Student: A phenylalanine sits on a strand at this binding site, with a methionine nearby and loops around it. The target is an X-Tfes XVIPCD domain-containing protein from Xanthomonadaceae.

Target sequence: MAVHPQPHDPLHQQAEDAIRRLEQGLGREYDDNSARLAASSAYLAKENGLSRIDHVVLSENTKSVRQGENVFVVEGALNDPAHKMAHMKTSDAIAQPVEQSLAQLQALGETRRQQQSQQQEQQREQSIAPQHRMV

Starting minibinder: QKRPISRDEVLDLVKKYWGKNPNEKAFLNLYLSLTAILDDKKLSDDDKRQIVADFKDDAKAKSKDVQELMDEVDKLVN

Folding the sequences together gives this model.
């Protein structure tokens, strides 16, 4: 199994840190499923426009939702209704190998940088255009 | 027959009540759970309405504000 290079995206480390806290709160050790969850959570956060991961939480048990059926990645305070959040099924998050999720995270970051460069070029070209009033 | 459920209207209701009581854990849990249900592409709107009814039943054991929120959400989706 190829070892993925240490990622440069801070979302992955933030996801690992948040999930270590989650596992400690559940009385569980950080294992292979935790690592899969962390990599998937980092990709989920980036895909949904989060700049950081402050918390990872699982759904609580209700009549309609089993405990831990959904995972939520949160930017901001949990008790702040303005926090940014993204979610997915926990089963989907742990179904994918870490390397695949990190490759997707890397690819998404590269696409975002290319889009930002193209937008900056378009903005620079528009600012060069003669739009001055004829005064 | 029924109007489609508006994700944003439901979640705005939750945020309205949550903003009044930001430390009440039930609002966080409802916000997260309702978001996941509303975004679930495998659920029909009728499925979502049934789950809202179940959440309303669960709310009977919660504060009056949580009960009021779920009453309004139930009316909104029906």
């Amino acid at each position: 199994m190829a070892v993925h290079p240490q990622p440069h995206d801070p979302l992955h480390q933030q996801a690992e840190d948040a999930i270590r806290r989650l596992e400690q709160g559940l009385g569980r050790e950080y294992d292979d499923n935790s690592a899969r969850l962390a990599a998937s959570s980092a990709y989920l956060a980036k895909e949904n426009g989060l700049s950081r991961i402050d918390h990872v939480v699982l759904s609580e048990n209700t009549k309609s939702v089993r405990q831990g059926e959904n995972v939520f990645v949160v930017e901001g305070a949990l008790n702040d209704p303005a926090h940014k959040m993204a979610h997915m099924k926990t089963s989907d998050a742990i179904a994918q190998p870490v390397e695949q999720s990190l490759a997707q995270l890397q690819a998404l970051g590269e696409t975002r940088r290319q889009q930002q460069s193209q937008q900056q070029e378009q903005q620079r070209e528009q600012s060069i255009a003669p739009q001055h009033r004829m005064v | 027959q029924k109007r489609p459920i508006s994700r944003d209207e439901v979640l705005d209701l939750v945020k309205k009540y949550w903003g009044k009581n930001p430390n009440e854990k039930a609002f966080l849990n409802l916000y997260l759970s309702l978001t996941a249900i509303l975004d679930d592409k495998k659920l029909s709107d009728d499925d979502k309405r049934q789950i809202v009814a179940d959440f309303k039943d669960d709310a009977k054991a919660k504060s009056k504000d949580v009960q009021e929120l779920m009453d309004e959400v139930d009316k909104l989706v029906n």

How do the two meet?

Tutor: That phenylalanine is the target's F72. Binder helix 2 sets L32 and A36 against it, and Y31, L32 and T35 against target M85. Helix 1 meets the target loop around P81, and helix 3 the loop around S64. Every structure and outcome here is a computed prediction, not a laboratory measurement.

Student: What do the binder mutations D39L and D58Q do?

Tutor: They are predicted to weaken binding greatly, leaving no reliable pose. Binder D39 hydrogen-bonds to target H87, which leucine's side chain cannot do. Since D58 only grazes the target, that lost bond is the likelier cause.

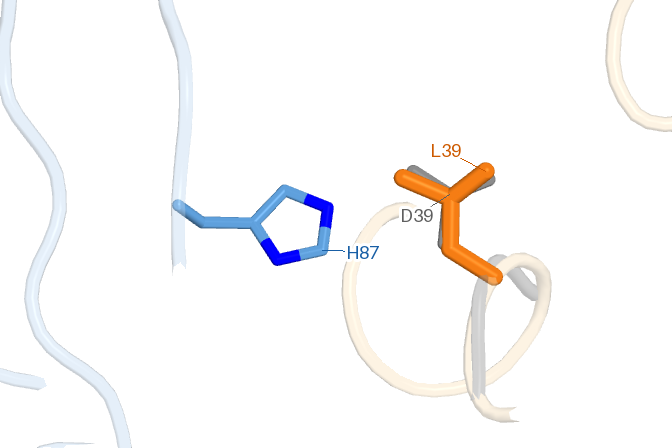
D39L laid onto the earlier design's pose near target H87, with the old side chain gray, the new one orange and the target blue. Only one of the repeated predictions is pictured each time, with dashes for its possible hydrogen bonds; the text goes by what most predictions agree on, which may be fewer bonds.

Student: And N23T with A36Y?

Tutor: That variant is a far poorer predicted binder, with no dependable placement. Binder A36 fits against target N70 and F72, where a tyrosine ring may be too big, though the loop mutation could contribute.

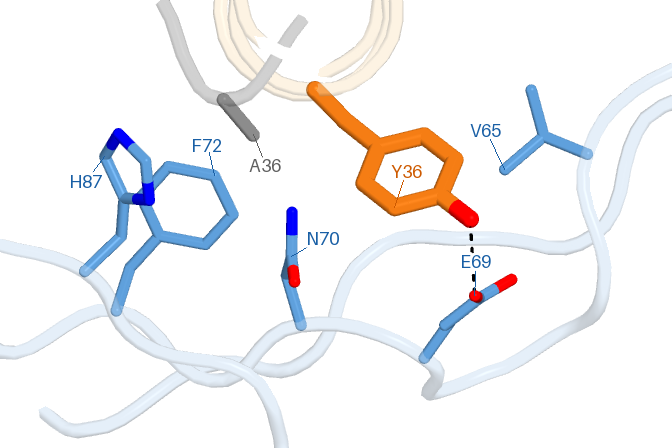
A36Y among target V65, N70, F72 and H87.

Student: What about N29Y and Y31F?

Tutor: Together they are predicted to be neutral, so the start remains the running best. Binder Y29 rests on target E60 without asparagine's hydrogen bond, and F31 only brushes target M85. Neither original contact seems essential.

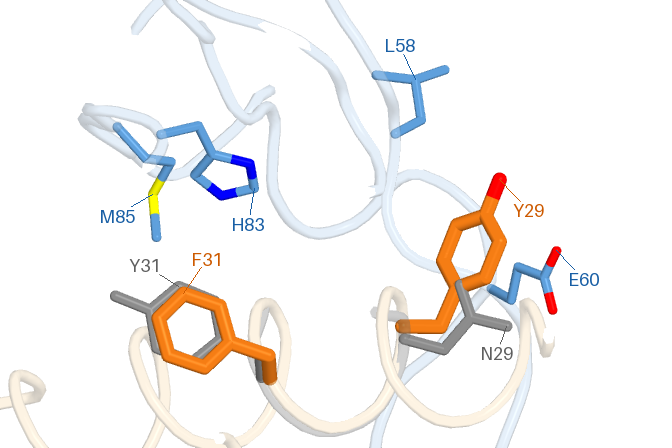
N29Y and Y31F near target E60, H83 and M85.

Student: How about K15F, T35W and D58N?

Tutor: They are predicted to diminish binding. Tryptophan may crowd the spot where binder T35 meets target M85, but the pose is too uncertain to assign blame.

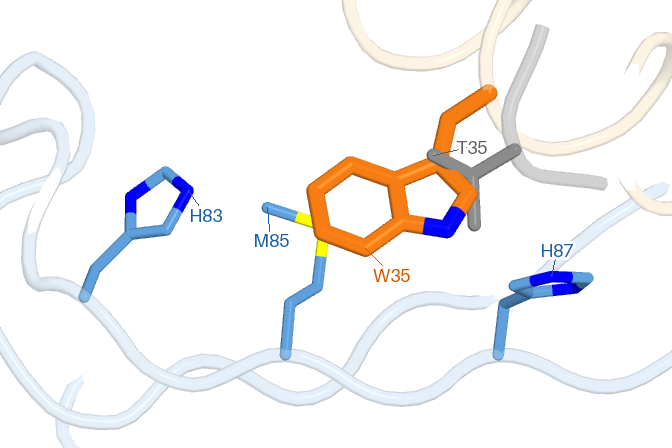
T35W beside target H83, M85 and H87.

Student: And R3K with F55L?

Tutor: The pair is predicted to be neutral and is not kept. Binder residue 3 makes no steady contact. On helix 3, the smaller L55 keeps target T62 but loses V65, apparently a tolerable loss.

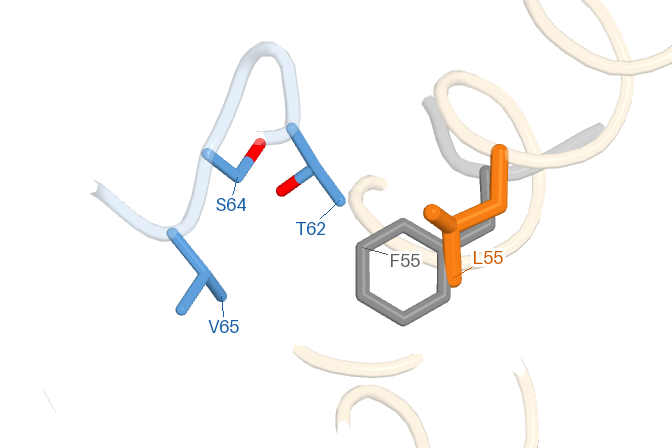
F55L near target T62, S64 and V65.

Student: What happens with A36I and D58E?

Tutor: They are predicted to strengthen binding, and this becomes the running best. Binder I36 keeps target N70 and F72 and also reaches V65 and Q67. E58, a carbon longer than aspartate, hydrogen-bonds to target S64. The extra reach of either could explain the gain.

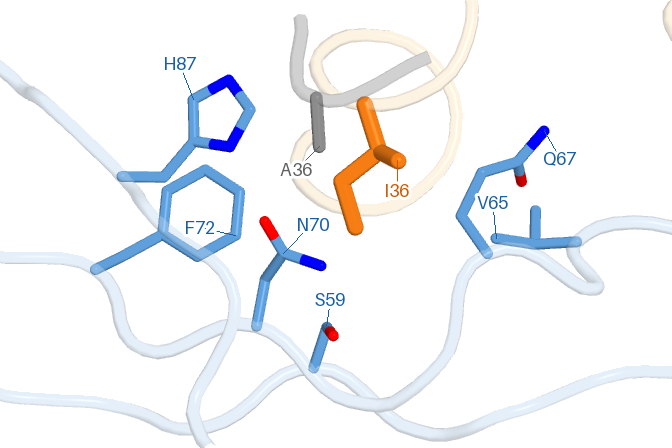
A36I among target V65, Q67, N70 and F72.

Student: Then L32A with E58P?

Tutor: That is predicted to be strongly deleterious, and no convincing pose emerges. Binder L32 lies against target V57, S59 and F72, so alanine probably leaves a gap. Proline removes the side chain bonding to target S64 and may also distort helix 3.

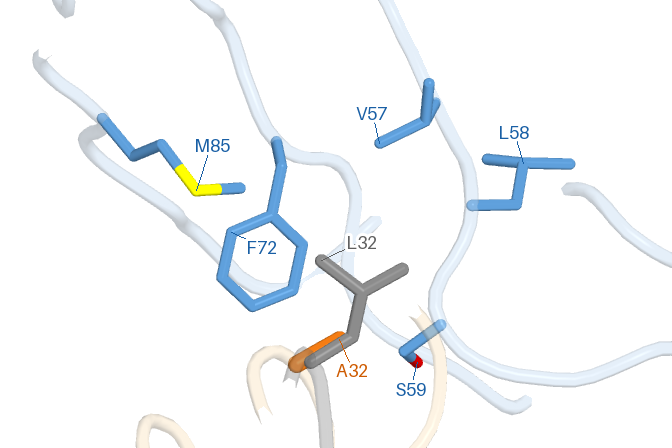
L32A facing target V57, S59, F72 and M85.

Student: What about I36A with D71K?

Tutor: It is a poorer predicted binder. Of isoleucine's partners, A36 retains only target N70. Binder residue 71, on helix 4, has no steady target contact, so lost packing at 36 is the likelier explanation.

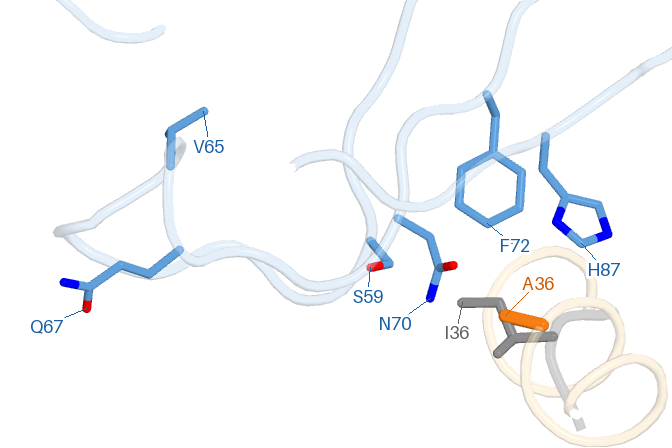
I36A near target V65, Q67, N70 and F72.

Student: And W18F with L32Q?

Tutor: These are predicted to boost binding, and both join I36 and E58 in the running best. On helix 1, F18 meets target N79 and P81, where tryptophan meets L78 and N79. Q32 keeps target F72 and trades V57 and S59 for M85; glutamine's methylenes can pack despite its polar tip. Binder N23 also gains a hydrogen bond to target N79. Neither mutation can be credited alone.

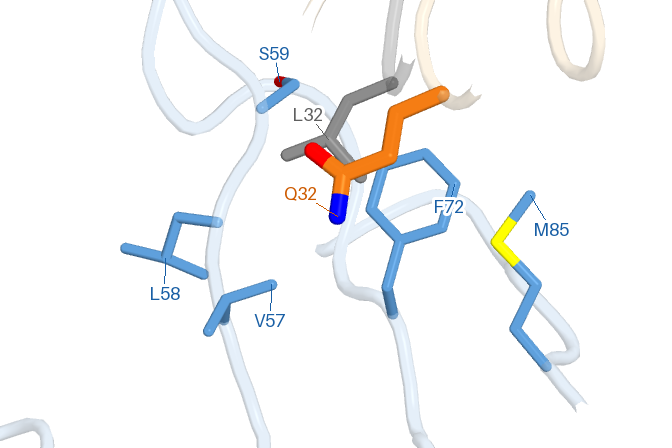
L32Q facing target V57, S59, F72 and M85.

Student: How do Q32M and I36A fare?

Tutor: They are predicted to weaken binding sharply. Binder M32 adds target V57 to its contacts, but A36 loses V65 and F72 and only skims N70 and H87. The added nonpolar contact apparently cannot compensate, and methionine may itself be unfavorable.

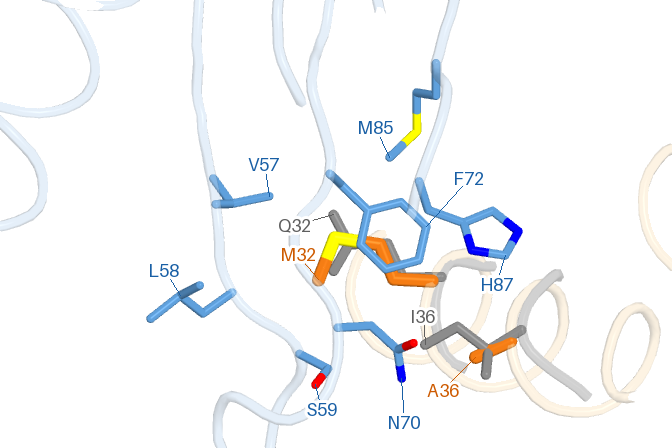
Q32M and I36A near target V57, N70, F72, M85 and H87.

Student: What of K15F with G19W?

Tutor: That variant is a much poorer predicted binder. Both new rings on helix 1 press against target P81, which the old residues hardly reach. The contacts do not explain the drop.

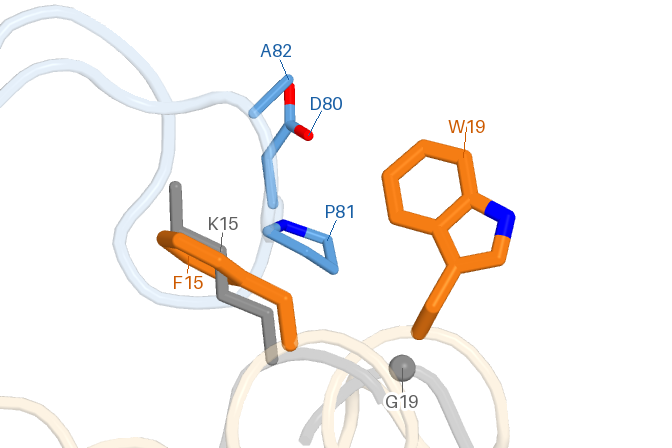
G19W and K15F beside target D80, P81 and A82.

Student: And Y31W with D54S?

Tutor: They are predicted to diminish binding greatly. Binder W31 adds target P81 to H83 and M85, while the shorter S54 nearly lets go of target K63. Binder T35 and D39 also lose their packing against target M85 and H87, respectively. The larger ring may displace helix 2, or losing the aspartate may matter more.

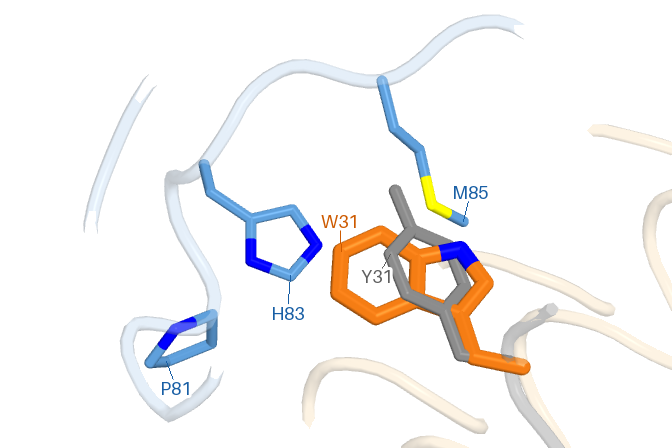
Y31W near target P81, H83 and M85.

Student: What do S33D, I36A and Q50K do?

Tutor: They are predicted to strengthen binding greatly, and all three enter the running best. Binder D33 rests on target V65, whereas serine merely grazes T62. A36 keeps only target F72, and K50 has no steady partner. Elsewhere, binder K25 gains a salt bridge to target E60, D54 a hydrogen bond to target S64, and F55 contact with target V65.

Student: Why would alanine work now?

Tutor: Perhaps binder D33 and F55 take over covering target V65, making isoleucine unnecessary. That is an inference, since no variant separates the three mutations.

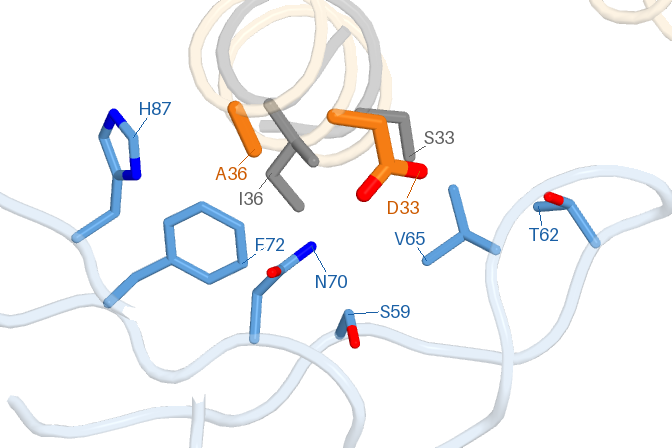
I36A and S33D near target T62, V65, N70 and F72.

Student: How about K15L with D54Q?

Tutor: The pair is predicted to be highly deleterious, with no trustworthy pose. Binder D54 lies against target K63 and hydrogen-bonds to S64, and the longer, uncharged glutamine may fit that loop badly. Binder K15 scarcely contacts the target, yet every variant replacing it fares worse, so it may matter too.

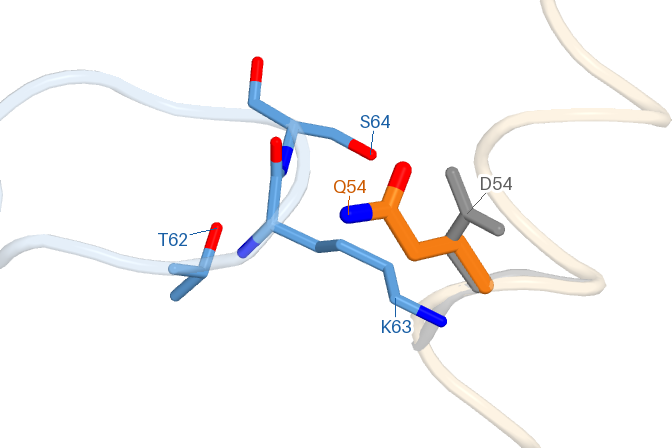
D54Q laid onto the earlier design's pose near target T62, K63 and S64.

Student: And F18W with Y31N?

Tutor: They are predicted to be neutral, leaving the running best unchanged. Binder W18 adds target D80 and H83, while the small N31 largely withdraws from H83 and M85. Gain and loss may cancel.

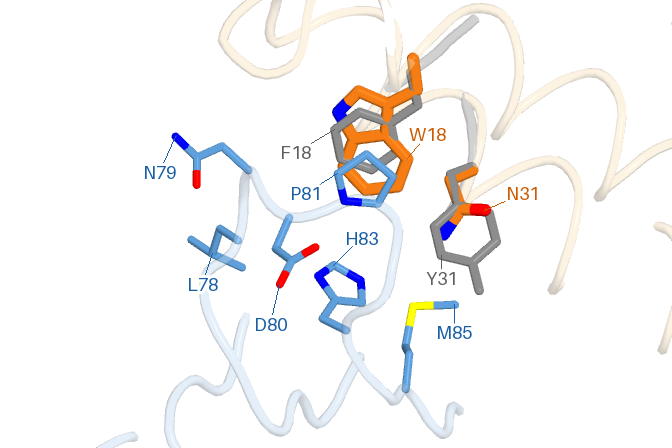
F18W and Y31N near target N79, D80, P81, H83 and M85.

Student: What about F18Y with Q32M?

Tutor: It is a poorer predicted binder. Binder Y18 gains a hydrogen bond to the backbone of target L78, and M32 reaches target V57. However, binder Y31 loses target H83, and D33 loses target V65. Both variants carrying M32 fare worse, which casts suspicion on methionine without isolating it.

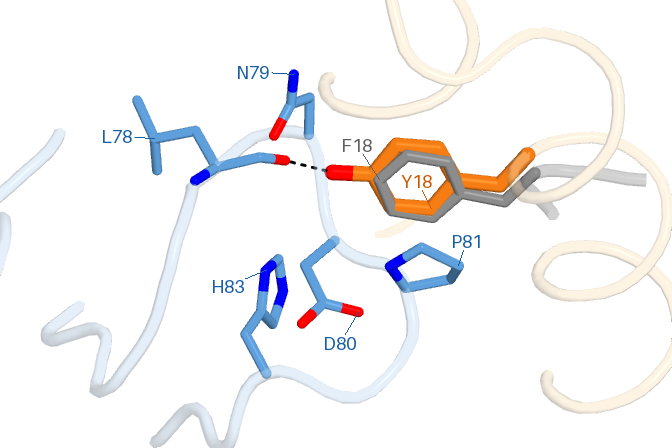
F18Y beside target L78, N79, P81 and H83.

Student: Which design is best overall?

Tutor: The one carrying W18F, L32Q, S33D, Q50K and D58E, with position 36 back at alanine. It is a far better predicted binder than the start, and its interface is modelled with confidence.

Final sequence: QKRPISRDEVLDLVKKYFGKNPNEKAFLNLYQDLTAILDDKKLSDDDKRKIVADFKDEAKAKSKDVQELMDEVDKLVN

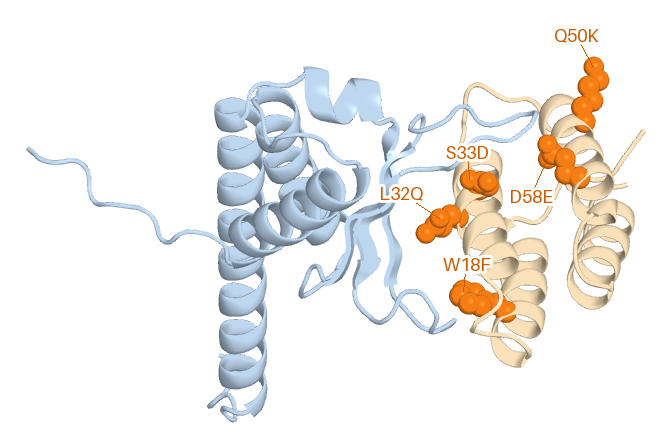
The final complex, with the target pale blue, the binder pale orange and side chains that differ from the start as orange spheres.

Student: So what does this target want from a binder?

Tutor: The predictions favor modest side chains on helix 2 over target F72 and M85: Q32, T35 and A36, with isoleucine preferred at 36 in designs lacking D33 and K50. Around these, they favor binder D33 against target V65, D39 hydrogen-bonded to target H87, and K25 paired with target E60.

On helix 3, they favor acidic D54 and E58 at target K63 and S64, and a nonpolar residue at 55. At the opposite edge, aromatic F18 covers target N79 and P81, with binder N23 bonding to N79 and L28 against target L78.

They disfavor variants that replace binder K15, D39 or D54, put large rings at 19, 35 or 36, or place tryptophan at 31, alanine or methionine at 32, or proline at 58. Each warning rests on combined mutations, and extra contacts alone do not ensure a better predicted binder.